# Substitutions in a nanobody against a TMA16-like protein

The target is translation machinery-associated protein 16-like from Hydroidolina, possibly a single domain of it. The site is mostly helical and mixes charged residues, such as R51, E52, R83 and E111, with hydrophobic ones, such as F55, W56, F84 and L115.

Target sequence: MPKAEKIKKGKSNKEIHPNSRKASQISKSIHKQEKKQKQKEHLNERQKALREKLFWFKCEIEPVKDKYSLIEVSELILKYINRFEKRIDEIEKLNKLNEELGRHGQAHSAEYSALKLVREKETNLINDGCFEAPDITNRVVVKVLRDWSGELKDLPKIKLKCFKKMSGNSEDNILQ

Starting nanobody: EVQLVESGGGLVQAGGSLRLSCVASGIIISLYPMAWYRQPPGNERDWVATINYDRTYYADSVKGRFTVSRDNAKNTLYLQMNSLEPEDTATYYCWDLYNDIWGQGTLVTVSS

The two are predicted to dock like this:
Amino acid sequence: MPKAEKIKKGKSNKEIHPNSRKASQISKSIHKQEKKQKQKEHLNERQKALREKLFWFKCEIEPVKDKYSLIEVSELILKYINRFEKRIDEIEKLNKLNEELGRHGQAHSAEYSALKLVREKETNLINDGCFEAPDITNRVVVKVLRDWSGELKDLPKIKLKCFKKMSGNSEDNILQ
Amino acid sequence: EVQLVESGGGLVQAGGSLRLSCVASGIIISLYPMAWYRQPPGNERDWVATINYDRTYYADSVKGRFTVSRDNAKNTLYLQMNSLEPEDTATYYCWDLYNDIWGQGTLVTVSS
């Protein structure tokens, strides 16, 4: 049987009336506003994530150290990427204990999934892409970061650099 | 909706101890840096302590006397305050740094 549902029923009747044109214009305006709102939300979340990262580095830099070598930056980036490892280990130990006791379900499953996702994403960035971090190999950036209040408005003042592992040398964690 | 509710404030004599709690809802606190601030009467809000994942940081004025911690199972941030001094008198606030959300505060009064 051919598809009889296409016989001009929705197209012909609605496109003739002025109300269907007005309804189409309203629908387009709504979709445009929804697209703008989603873009604004993604930018806000990106700024929040960057702020959290930069604040972590602010807290970790030493009070009197002028700048960091690439090796020292590599160590700090690794510490940052591993910031959830204690919590991941706690959840894994709890889940293993529950399994041994015959209990069903996973403890803290939403939290655990979120932590593992972040770890995987950041590991991929350092291995295959680039990991954005404050350029503390530059003494001006170290001073700006140290003096930063943590406010979002001042975030653009902190110069970033992309760091990645050198190809073919995964054991040494040497960055460039 | 993210909400932070502080509790545990009150009147305590100098040299005493007090434990503040901040119960969070709408977020999982292990995913975010959290902090304690305080506002002395008639003054600006001052940073007290930060817990940034598994690391903690303290203002010089409270170092050695205050300890920030969290209980991830109860989704609760704590501030243990020991050896309290009259200058510790303030309204204490917890802060979710990532979402920029503050609690309503809990008043601590330290009498001589």

Every structure and binding effect described here is computed, not measured. Numbering runs sequentially along each chain, without an antibody numbering scheme. Each mutant is made from, and compared with, the best design so far, called the template.

## L to D at position 97

The binder's L97, in CDR3, lies against target F55 and makes a backbone hydrogen bond to target R51. With D here, the mutant ranks far lower and is discarded. No reliable pose emerges, but a carboxylate is probably a poor replacement for a hydrophobic group beside an aromatic ring.

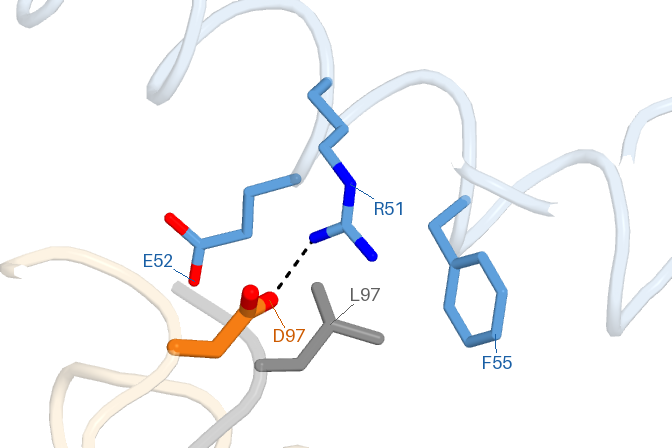
L to D at position 97 near target R51, E52 and F55, with the old side chain gray, the new one orange and target residues blue. Dashes in these pictures mark polar contacts in a single prediction; the text follows the consensus of the predictions, so the two can differ.

## D to N at position 54

In CDR2, D54 rests against target K86. The neutral amide is expected to hurt, so D stays. N54 only grazes target R83 and K86. Losing a negative charge near these basic residues may matter, although D54 makes no salt bridge.

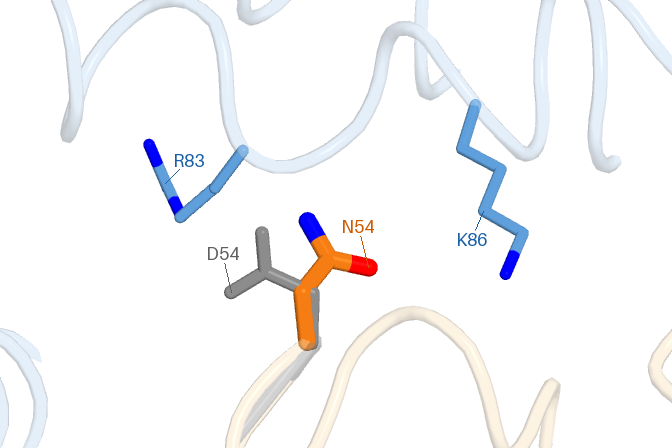
D to N at position 54 near target R83 and K86, with the old binder laid onto the new pose.

## P to W at position 33

P33 of CDR1 contacts target E52. The W mutant is predicted to bind far worse and is dropped. Its placement is too uncertain to read contacts from. The large indole may not fit, or the loop may need proline's rigidity.

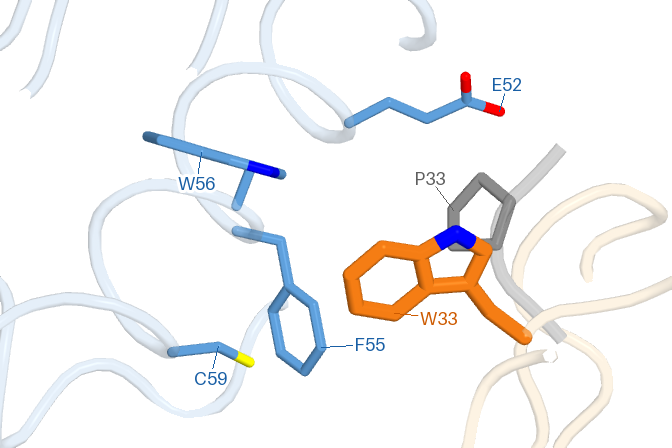
P to W at position 33, with target E52, F55, W56 and C59.

## I to H at position 28

I28, also in CDR1, leans on target E111. Substituting H leaves the ranking about level, and the template keeps I. H28 touches the same glutamate, so the polar ring seems to add nothing.

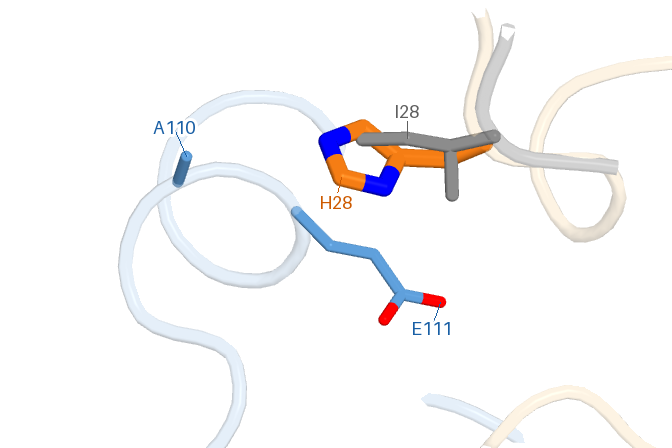
I to H at position 28, with target A110 and E111.

## L to F at position 97

The template's L97 meets target F55 with its side chain and R51 with its backbone. The F mutant is expected to be a stronger binder and becomes the template. F97 keeps both interactions and also packs against R51. A flat, nonpolar ring plausibly suits the neighboring aromatic and arginine side chains, consistent with the poor showing of D.

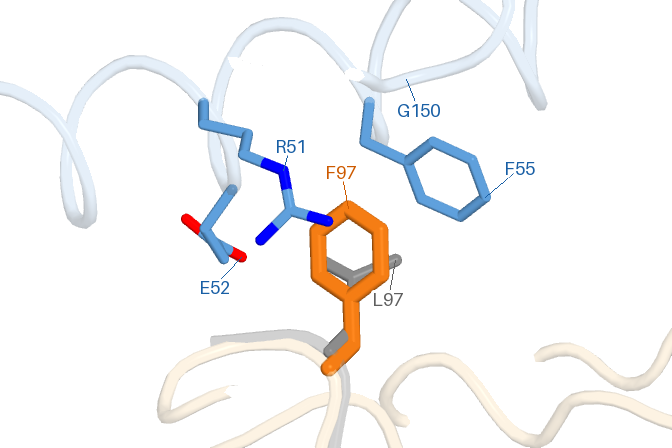
L to F at position 97, with target R51, E52, F55 and G150.

## W to G at position 95

In this template, W95 at the base of CDR3 only brushes target R51. Replacing it with G is expected to hurt greatly, and W is retained. The mutant has no dependable pose. So faint a contact does not explain the result; tryptophan may support the loop, whereas glycine would loosen it.

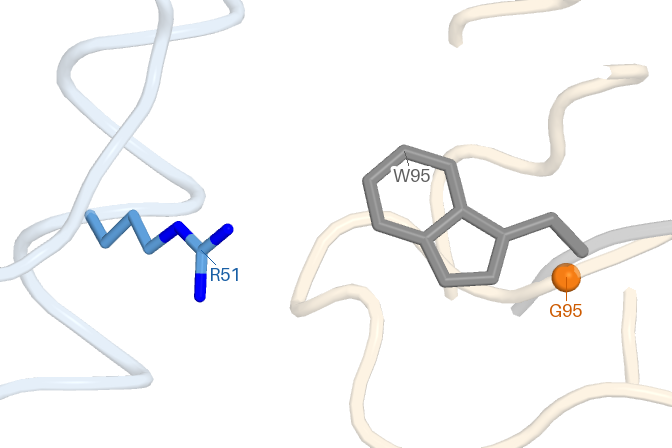
W to G at position 95, with target R51.

## I to F at position 28

I28 still contacts target E111. With F in its place, the design ranks higher, and the substitution is carried forward alongside F97. F28 reaches target A110 as well as E111. The larger nonpolar ring probably covers more of this helix than either I or H.

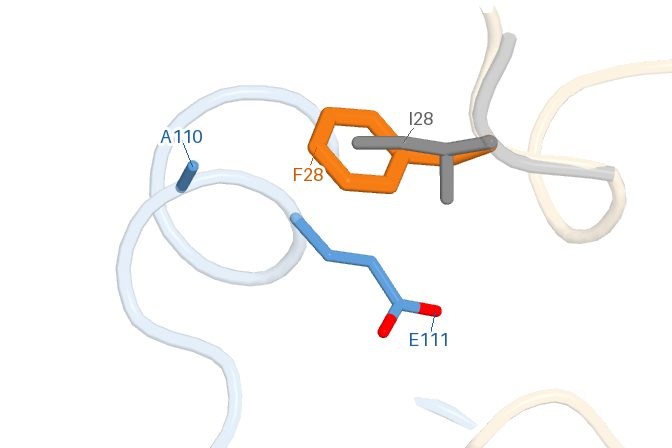
I to F at position 28, with target A110 and E111.

## Y to F at position 98

Y98 of CDR3 hydrogen-bonds to target E45 and lies along K48, A49 and E52. The F mutant, which lacks the hydroxyl, is inferior by the score, so Y remains.

The ring keeps its packing, but the E45 bond disappears, as does one from binder N99 to target K48. New contacts from binder D54 to target K86 and binder F97 to target E52 apparently do not compensate. The hydroxyl likely helps anchor the loop.

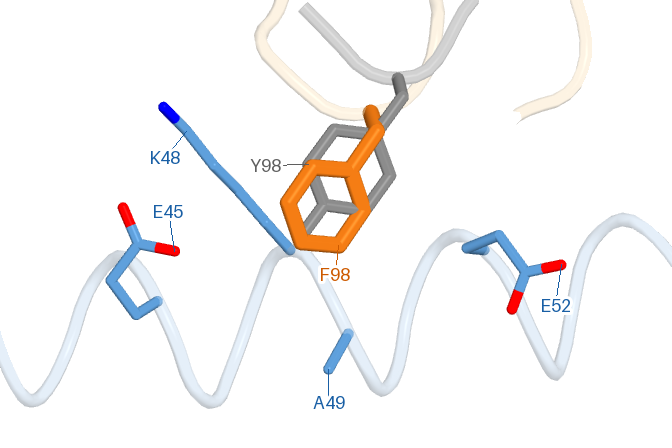
Y to F at position 98, with target E45, K48, A49 and E52.

## Y to R at position 57

Y57 in CDR2 touches target C59 and hydrogen-bonds to E60. Changing it to R makes little predicted difference, and the template is unchanged. The pose shifts: R57 still meets C59 but lacks the E60 bond, while binder R55 gains a hydrogen bond to the C59 backbone. The loss and gain may cancel.

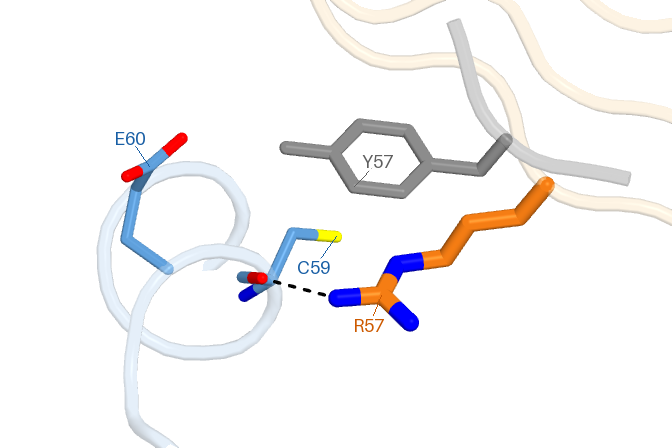
Y to R at position 57, with target C59 and E60.

## L to M at position 31

L31 of CDR1 sits against target L115. The M mutant is predicted to bind better and takes over as the template.

M31 contacts target F84 and A114 in addition to L115. Elsewhere, binder P33 and N52 now meet target F55, and binder Y53 hydrogen-bonds to target R83. The flexible, unbranched side chain probably reaches farther into this hydrophobic patch, letting neighboring residues settle against the target.

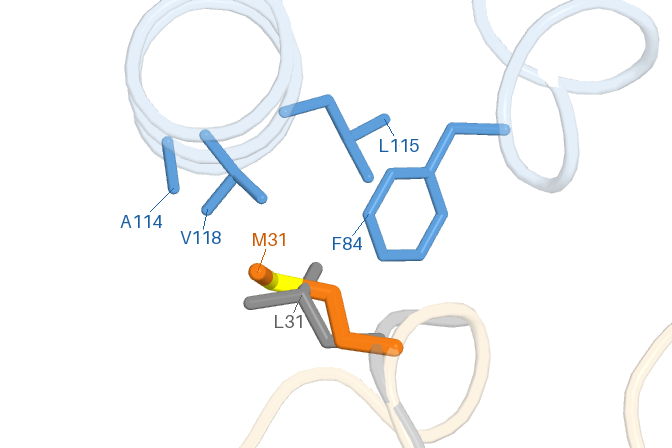
L to M at position 31, with target F84, A114, L115 and V118.

## R to K at position 55

The binder's R55, in CDR2, forms a salt bridge with target E60 while lying near the like-charged K79. The K mutant ranks about the same, so R is kept. K55 packs against E60, preserves the bridge and remains close to K79. Either positive side chain appears to serve.

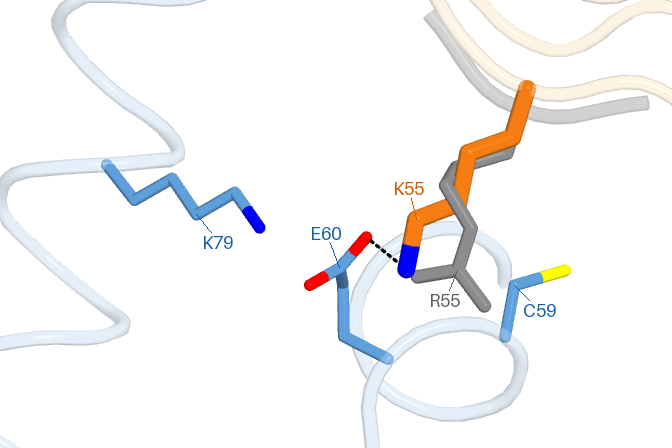
R to K at position 55, with target C59, E60 and K79.

## F to L at position 28

F28 covers target A110 and E111. With L, the design is expected to be a weaker binder, and F stays. L28 touches only E111. Binder P33 and N52 also lose target F55, and binder Y53 loses its bond to target R83. Like I and H, leucine misses A110, which suggests that the reach of the phenyl ring matters.

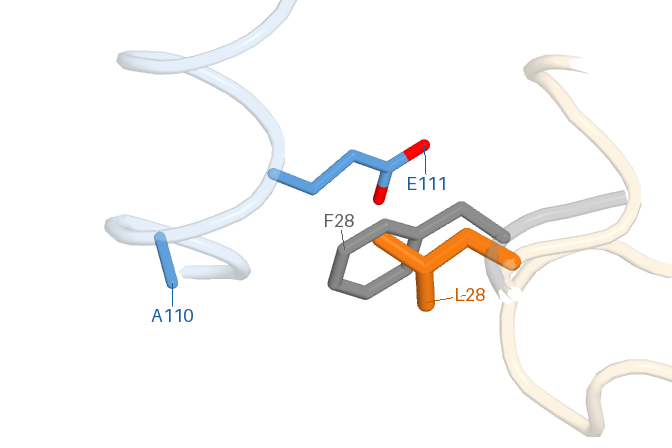
F to L at position 28, with target A110 and E111.

## M to F at position 31

M31 nestles among target F84, A114 and L115. Substituting F lowers the ranking, leaving M in place. F31 retains A114 and L115 but misses F84, and binder N52 parts from target F55. A rigid ring may be unable to follow the path that methionine takes.

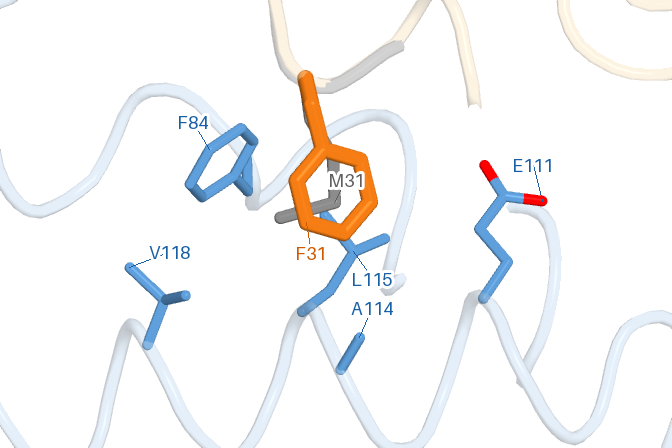
M to F at position 31, with target F84, E111, A114, L115 and V118.

## M to Y at position 31

Again the starting point is M31, touching target F84, A114 and L115. The Y mutant is predicted to bind much worse and is set aside. Y31 contacts only L115, and binder N52 again loses target F55. Tyrosine likely shares phenylalanine's awkward shape while adding a polar hydroxyl to a greasy patch.

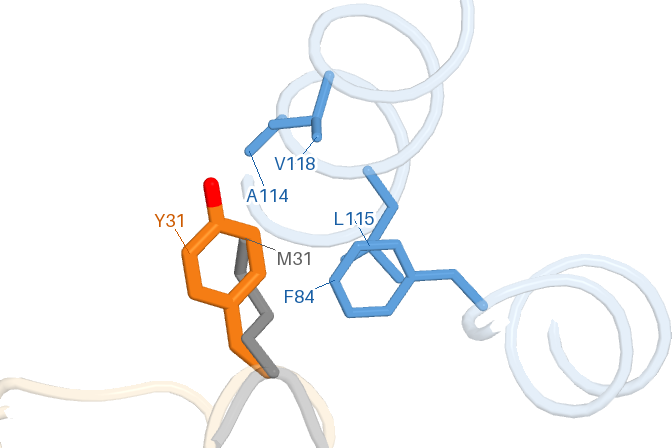
M to Y at position 31, with target F84, A114, L115 and V118.

## D to N at position 54, with F28, M31 and F97

In the current template, D54 makes only glancing contact with target K86. This time N is roughly neutral by the score, and D is retained.

N54 hydrogen-bonds to the backbone of target R83, but binder Y53 loses its bond to that residue, and binder P33 and N52 lose target F55. These changes may offset each other. The same substitution ranked lower in the starting design, so its effect seems to depend on the surrounding interface.

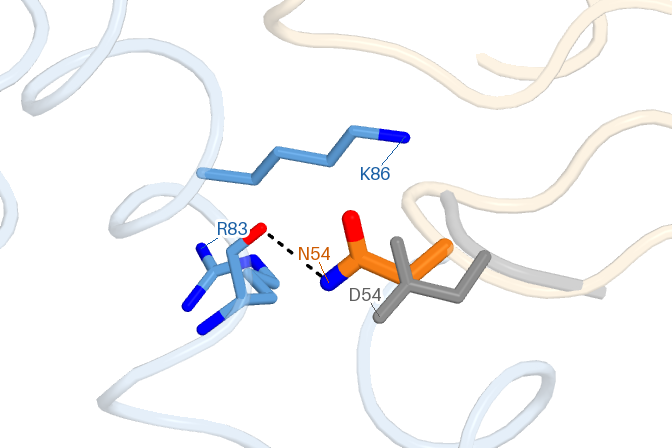
D to N at position 54, with target R83 and K86.

## The resulting design

The best design carries I to F at position 28, L to M at position 31 and L to F at position 97. It ranks far higher than the starting nanobody, and its interface is predicted with confidence.

Final sequence: EVQLVESGGGLVQAGGSLRLSCVASGIFISMYPMAWYRQPPGNERDWVATINYDRTYYADSVKGRFTVSRDNAKNTLYLQMNSLEPEDTATYYCWDFYNDIWGQGTLVTVSS

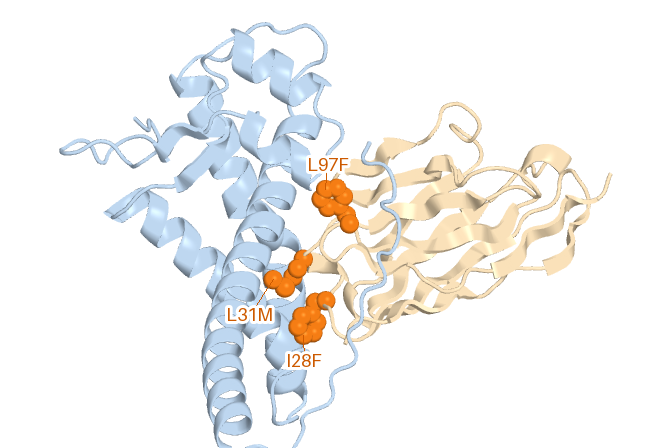
The whole final complex, with the target pale blue, the binder pale orange and side chains that differ from the start as orange spheres.

## What this target wants from a binder

The predictions favor well-fitted hydrophobic side chains at three binder positions. Position 28 prefers a phenyl ring over target A110 and E111, and position 97 prefers one against target R51 and F55. Position 31 prefers flexible methionine among target F84, A114 and L115.

Polar contacts surround this packing. The models favor keeping the Y98 hydroxyl for target E45, and they accept R or K at binder position 55 for target E60. Binder Y53 contacts target E52, W56, R83 and F84, and binder S30 hydrogen-bonds to target E111, though neither position was varied. Binder position 57 tolerates R, and D is the safer choice at 54.

The predictions argue against aspartate at binder position 97, tryptophan at 33, aromatic rings at 31 and glycine at 95, where the original tryptophan appears important despite scarcely meeting the target.